User: The target is DNA polymerase III subunit beta from Moraxella.

Target sequence: MSKTTIHKIPLQVLLASAIFVPSSDVRPYLTYIKVEKGYVTSTNGHCLFKCDIDGLDKELDLFIHPHQIKLLCVGVKAKDKKGDVTIEVTENDEKSVVVMRFDKNATTFDSVNVGRFPNPNRVIPSDDKVTNEMVTLNWDYMAKMQKAGKILGNLTPPSIKSTGKNKPALIDFGEIKFKAVGLVMPIKEW

Starting minibinder: MSEEVLRQARQLREQGKPDLAAALEEVAALAEEDGLDVRVFVNEQGVIVLQYPDGTRLLMRIDRRR

Here is the predicted structure of the unmutated complex.
């Protein structure tokens, strides 16, 4: 007996998350966008993106390859890359088939558990850990955060909140309609 | 861009399917830009296929134009 569920995730969130997905990694699960527990996560092991999606089924659990998102955007102009991606999951006894739709495009793939994705909630520090301590950050990772902020519709560059020497820095995307946060490990200092 | 993609795009345009032809060309350009080792083509059902040498496929469809 098959069952179909329908979900929506903003395209801007999927595009922003894709920025942090490495093209290759010895840990294959990092080469995907993870959707689980009502949020979207991506990481290259040095920086991380997480966005909570209001109303998303907390049981939805998917690995999405970033090329799926690129294919959905074929023929779509930059100004039109907003609104929701519809995600249709059809489960049967053997597998789950995913159809993603945006604009005039649809992609289809089998849902596969690629491995154990890092839990973002274990690495994102609480706001009460924010300090004034200066840290050195990798500019390549900060460029990714700036690019993500633009996709998410920020009006000002993302701000940085240090949580201490050799501890994750929080990236605040500012006034946006998405509950997104970034995280960057600073350059190690002795 | 492969000669297969160019021939299929011309054929699709002759068949009155210019949006599918343009999408096929854009998918082929995306695959080349990202360095994917894939064959890109349109199958008999009008689905754009990116097929890896091991047989793995990425599938993309264009819904009906309005």
């Amino acid at each position: 007996m098959s069952k179909t569920t329908i979900h929506k995730i903003p395209l801007q969130v999927l595009l922003a998350s894709a920025i942090f997905v490495p093209s290759s990694d010895v840990r294959p699960y990092l080469t995907y966008i993870k959707v689980e527990k009502g949020y979207v996560t991506s990481t290259n092991g040095h920086c991380l993106f997480k966005c909570d999606i209001d109303g998303l089924d907390k049981e939805l659990d998917l690995f999405i390859h970033p090329h799926q998102i690129k294919l959905l955007c074929v023929g779509v102009k930059a100004k039109d890359k907003k609104g929701d991606v519809t995600i249709e999951v059809t489960e049967n006894d053997e597998k789950s088939v995913v159809v993603m739709r945006f604009d005039k495009n649809a992609t289809t793939f089998d849902s596969v558990n690629v491995g154990r994705f890092p839990n973002p909630n274990r690495v994102i520090p609480s706001d009460d850990k924010v300090t004034n301590e200066m840290v050195t950050l990798n500019w390549d990772y900060m460029a990714k955060m700036q690019k993500a902020g633009k996709i998410l519709g920020n009006l000002t560059p993302p701000s940085i909140k240090s949580t201490g020497k050799n501890k994750p820095a929080l990236i605040d995307f500012g006034e946006i309609k998405f509950k997104a946060v970034g995280l960057v490990m600073p350059i190690k200092e002795w | 861009m492969s000669e297969e993609v160019l021939r299929q795009a011309r054929q699709l345009r002759e068949q009155g399917k210019p949006d599918l032809a343009a999408a096929l060309e854009e998918v082929a350009a995306l695959a080349e830009e990202d360095g994917l080792d894939v064959r890109v083509f349109v199958n008999e059902q009008g689905v754009i296929v990116l097929q890896y040498p091991d047989g793995t496929r990425l599938l993309m469809r264009i819904d009906r134009r309005r």

All structures and binding outcomes here are computed, not measured.

How does the R61K/R65K mutant stack up against the starting binder?

Advisor: Behind it in predicted binding. Originally, the binder's Arg61 makes a backbone hydrogen bond with the target's Ala106, and its Arg65 has no stable contact. Both mutations keep the positive charge, yet the mutant cannot be placed reliably on the target, so contacts offer no explanation. The starting binder stays.

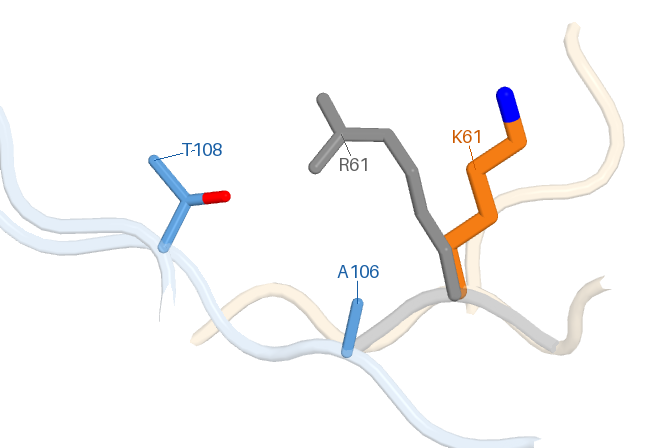
R61K beside the target's Ala106 and Thr108, with the old side chain gray, the new one orange and target residues blue. Each close-up shows one of several predicted models, with close polar atoms joined by dashes; the description keeps to bonds found in a majority of the models.

User: Tighter or looser binding after L50Q/R61E?

Advisor: Much tighter, as modelled. In the binder's second strand, Leu50 rested against the target's Leu71; Gln50 instead lies against the target's His67 and hydrogen-bonds to it. Glu61 keeps the backbone bond to Ala106. The glutamine's amide may suit the polar histidine, and glutamate may suit a site with several lysines, but their effects cannot be separated. This becomes the best design so far.

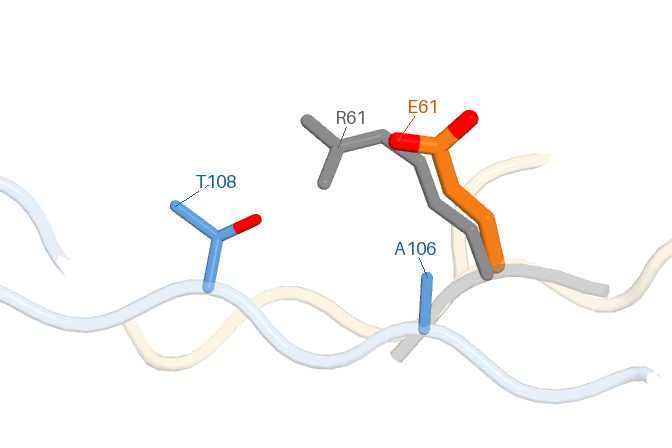
R61E with the target's Ala106 and Thr108.

User: What's the effect of L30M/L58F on binding?

Advisor: Negative, by prediction. In the binder's second helix, Met30 keeps leucine's contact with the target's Lys70 and adds Val74. In its third strand, Phe58 presses on the target's His65, His67 and Gln68, where leucine made only glancing contacts. However, the binder's Asp34 and Leu36 lose their hold on His67, perhaps displaced by the ring. Neither mutation is kept.

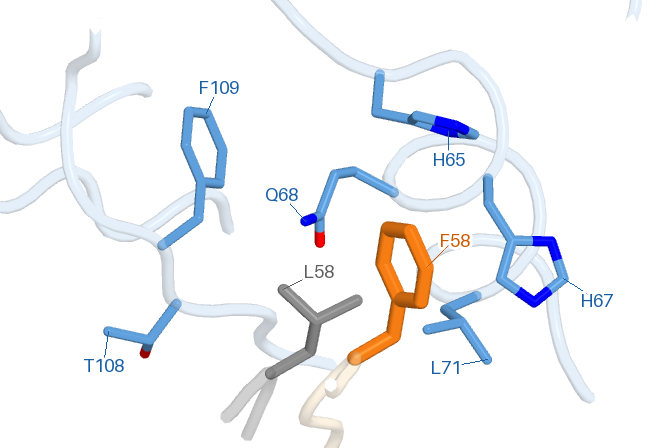
L58F among the target's His65, His67, Gln68 and Phe109.

User: Is M60L a worse binder than the best design so far?

Advisor: Yes, it is predicted to bind worse. The binder's Met60 spans the target's Leu71, Val74, Asn105 and Thr107. The shorter, branched leucine misses Thr107, and the neighboring binder Leu59 stops packing against the target's Thr108. The strand probably sits less snugly in this background, and Met60 stays.

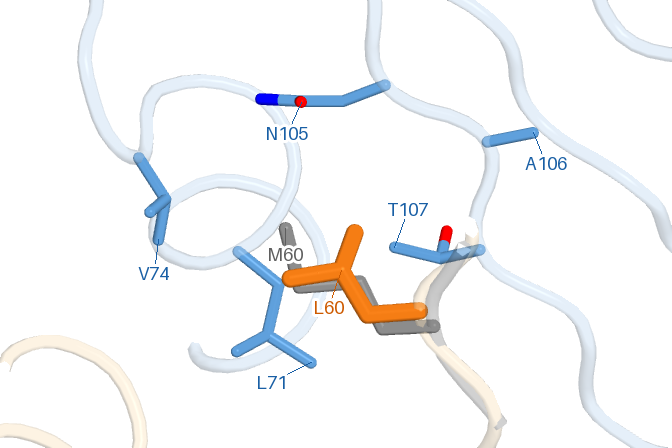
M60L with the target's Leu71, Val74, Asn105 and Thr107.

User: Predict the outcome of L59T on complex formation.

Advisor: Complex formation is predicted to be disfavored. The binder's Thr59 preserves the backbone hydrogen bond to the target's Thr108 but gives up leucine's packing against it. Nothing replaces that contact here, which may explain the loss. Leu59 stays.

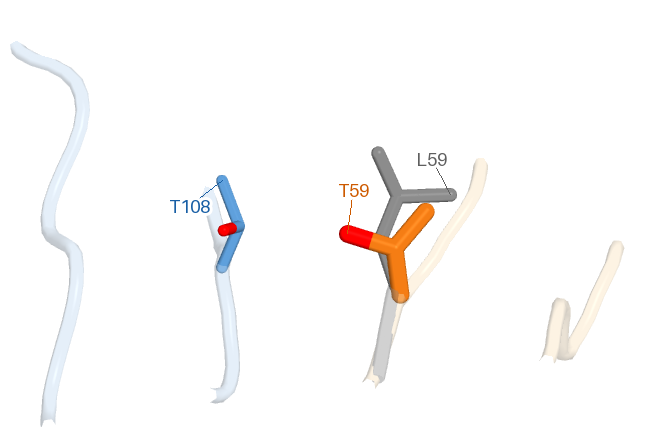
L59T next to the target's Thr108.

User: How does L36G/I62V compare with the best design so far?

Advisor: Far behind it in computed binding. The binder's loop residue Leu36 covered the target's His67, which glycine, lacking a side chain, cannot do. The binder's Gln50 also stops packing there. Val62, like isoleucine, only brushes the target's Lys104 and Asn105. Uncovering His67 is a plausible cause, though neither mutation is isolated. Both are dropped.

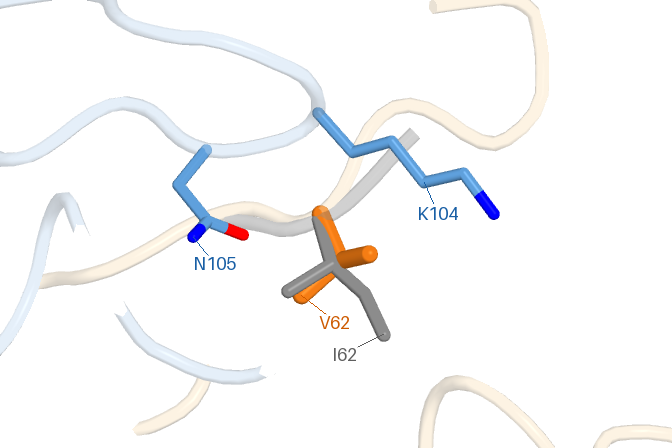
I62V near the target's Lys104 and Asn105.

User: Tighter or looser after K17L?

Advisor: Neither, really, in the prediction. This binder loop position has no lasting target contact as lysine or leucine, so removing its charge seems to matter little. Lys17 stays.

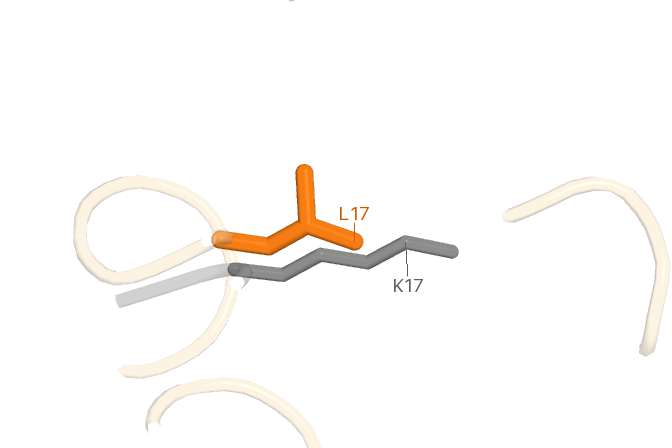
K17L, with no target residue close enough to be drawn.

User: What does A31K/E33M do to binding?

Advisor: Negative, and strongly so in the prediction. In the binder's second helix, Ala31 grazed the target's His67 and Glu33 its Lys70. The mutant has no reliable bound position, so its contacts are unknown. Adding a positive charge and removing a negative one near Lys70 could be unfavorable, as could the extra bulk at 31. Both are discarded.

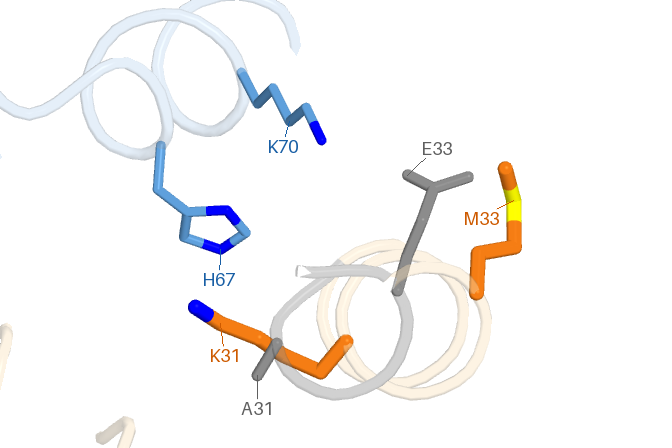
A31K/E33M with the target's His67 and Lys70.

User: Does A23S bind worse than the best design so far?

Advisor: Yes, it is expected to bind much worse. Alanine and serine at this binder helix position both just skim the target's Val74. Elsewhere, the binder's Leu59 and Met60 lose packing against Thr108 and Thr107, respectively. A polar hydroxyl may disturb the helix and shift the strand, but the local contacts don't explain so large a drop. Ala23 stays.

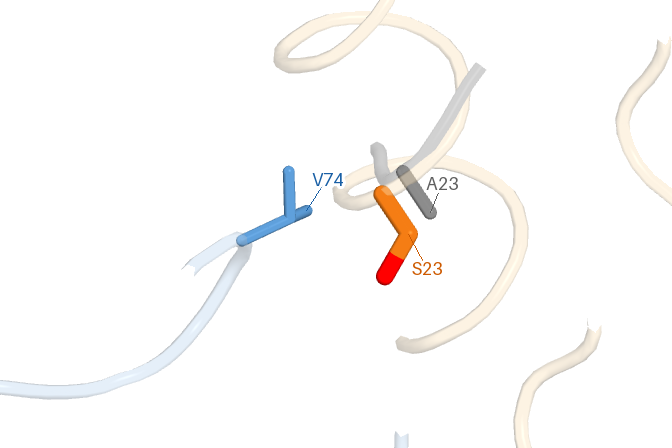
A23S beside the target's Val74.

User: What do you predict for complex formation with Q50N/E61S?

Advisor: It is predicted to be strongly disfavored. The binder's Asn50, one carbon shorter than glutamine, loses the hydrogen bond and packing with the target's His67. The binder's Asp34 loses its bond to His67 too, and Leu30 comes off the target's Lys70. Ser61 keeps the backbone bond to Ala106. Glutamine's reach probably matters, although losing the charge at 61 may contribute. Neither is kept.

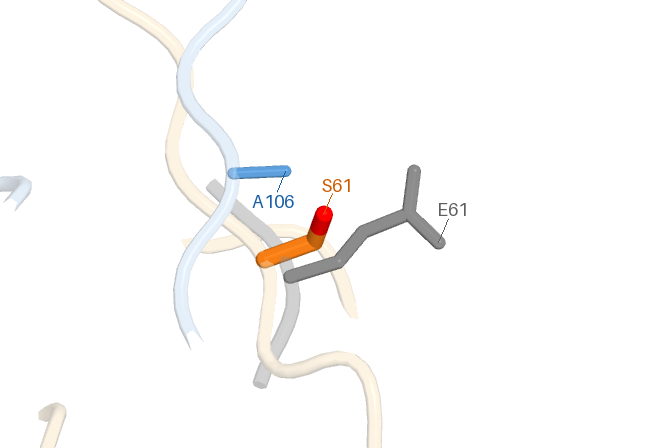
E61S with the target's Ala106.

User: How does L59T/M60L stack up against the best design so far?

Advisor: Ahead of it in predicted binding, although each mutation alone was a setback. The binder's Thr59 again keeps only its backbone bond to the target's Thr108. This time Leu60 retains Thr107, along with Val74 and Asn105, and gives up Leu71, which the binder's Gln50 now contacts. Threonine favors strands, and the pair may let this one settle differently. Both are carried forward.

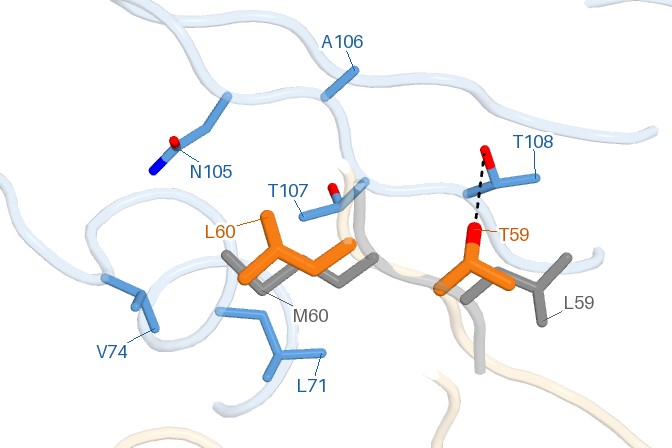
L59T/M60L with the target's Leu71, Val74, Asn105, Thr107 and Thr108.

User: Is binding tighter or looser with T59F/I62M?

Advisor: Much looser, as computed. The binder's Phe59 loses the backbone bond to the target's Thr108, while Met62 stays as peripheral as isoleucine. The binder's Leu60 also loses Thr107, and Gln50 loses Leu71. The bulky ring may disrupt strand pairing, though Met62 could share responsibility. Both are dropped.

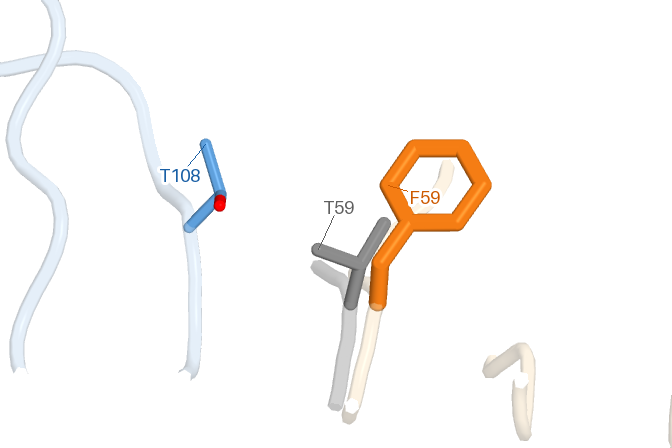
T59F beside the target's Thr108.

User: And the effect of L36F/L58I?

Advisor: Neutral, by prediction. The binder's Phe36 still covers the target's His67 and adds His65. The binder's Leu58 now lies against the target's Gln68, Leu71 and Phe109; isoleucine keeps all but Leu71. Both swaps may be tolerated, or their effects may cancel. The best design so far is unchanged.

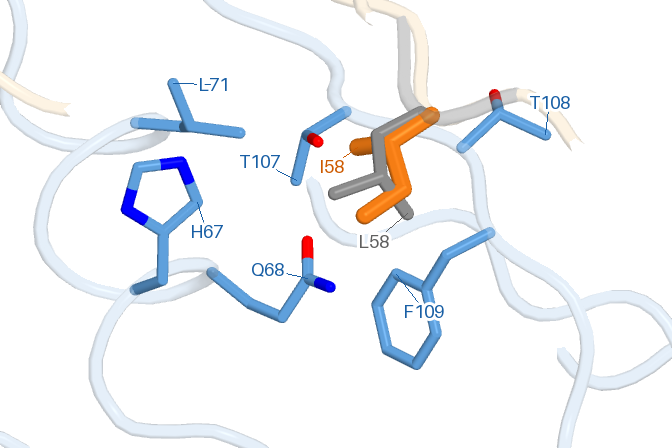
L58I among the target's Gln68, Leu71 and Phe109.

User: Is the binder worse after L58T?

Advisor: No, it is predicted to bind better. The binder's Thr58 keeps the target's Gln68 and Phe109 and lets go of Leu71. Isoleucine did the same, so those contacts don't explain the gain. A small, partly polar, strand-favoring residue may fit better beside Gln68. This becomes the best design so far.

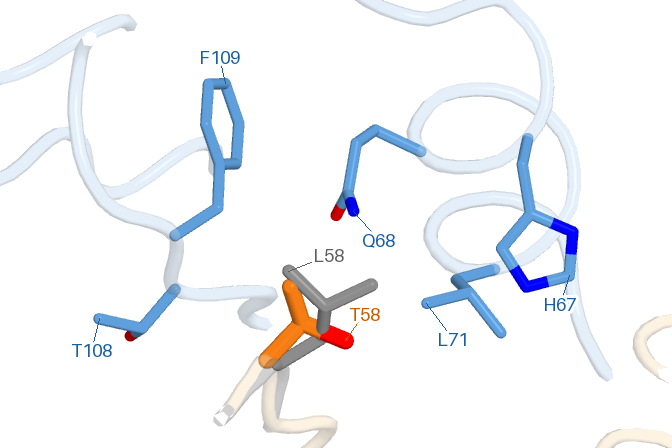
L58T among the target's Gln68, Leu71 and Phe109.

User: Predict how L30T/A31N affects complex formation.

Advisor: It is predicted to be disfavored. The binder's Thr30 keeps the target's Lys70 and adds His67, and Asn31 hydrogen-bonds to His67, which alanine only grazed. But the binder's Gln50 stops packing on that histidine. The newcomers may crowd it out, and both suit a helix less than the residues they replace. Neither is kept.

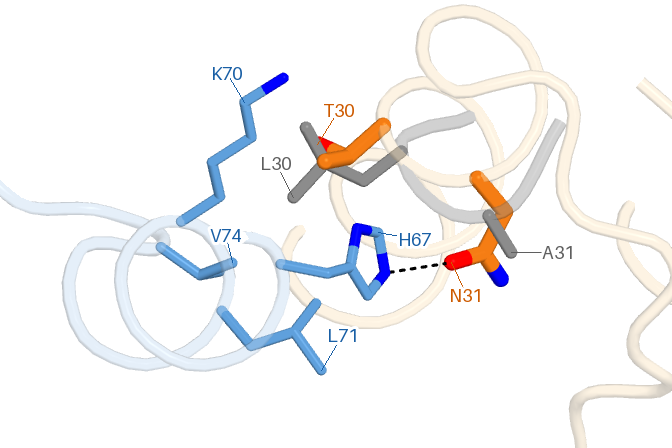
L30T/A31N with the target's His67 and Lys70.

User: Where does E61D/D63S stand against the best design so far?

Advisor: Roughly level in modelled binding. The binder's Asp61 keeps the negative charge and the backbone bond to the target's Ala106. Ser63 loses aspartate's backbone bond to the target's Lys104, while the binder's Thr59 gains another hydrogen bond to Thr108, possibly compensating. Neither mutation is adopted.

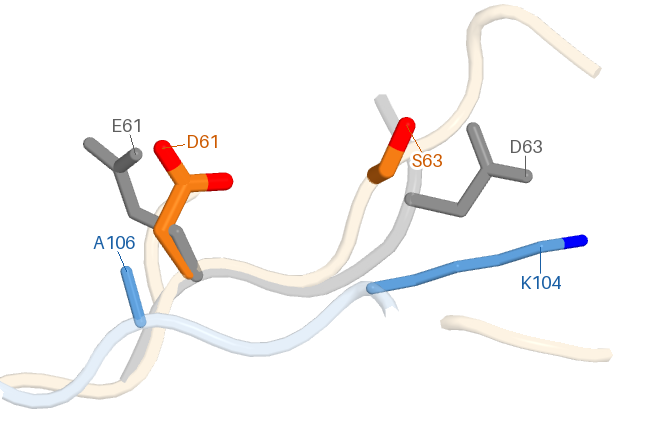
E61D/D63S with the target's Lys104 and Ala106.

User: Which design is best overall, and what does this target want?

Advisor: The best is L50Q/L58T/L59T/M60L/R61E, predicted with a confident interface to bind far better than the start.

Final sequence: MSEEVLRQARQLREQGKPDLAAALEEVAALAEEDGLDVRVFVNEQGVIVQQYPDGTRTTLEIDRRR

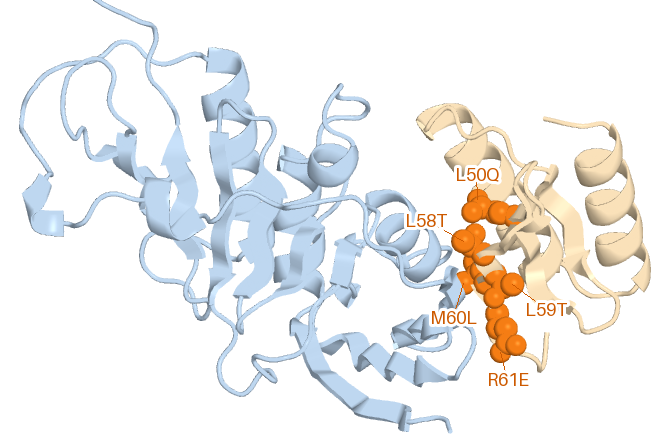
The final complex, target pale blue and binder pale orange, with side chains that differ from the start as orange spheres.

The predictions favor a binder strand paired with the target's, through backbone bonds from binder 59, 61 and 63 to target Thr108, Ala106 and Lys104. Along it, they favor compact threonine at 58, against Gln68 and Phe109, and threonine at 59 together with leucine at 60, against Val74 and Asn105. An acidic residue suits 61, though its contribution is never isolated.

Around the target's His67, they favor glutamine at binder 50, long enough to hydrogen-bond, aspartate at 34 and a hydrophobic cover at 36. The target's Lys70 is met by the binder's Leu30, Glu33 and Asp34, while binder Val27 contacts Leu71 and Glu26 contacts Val74 and the Gly75 backbone.

The predictions argue against serine at binder 23, or making L59T or M60L alone. With less certainty, since each came with another mutation, they discourage phenylalanine at 58 or 59, shortening 36 or 50, and replacing Ala31. Extra contacts seem of little use when they displace those already holding His67.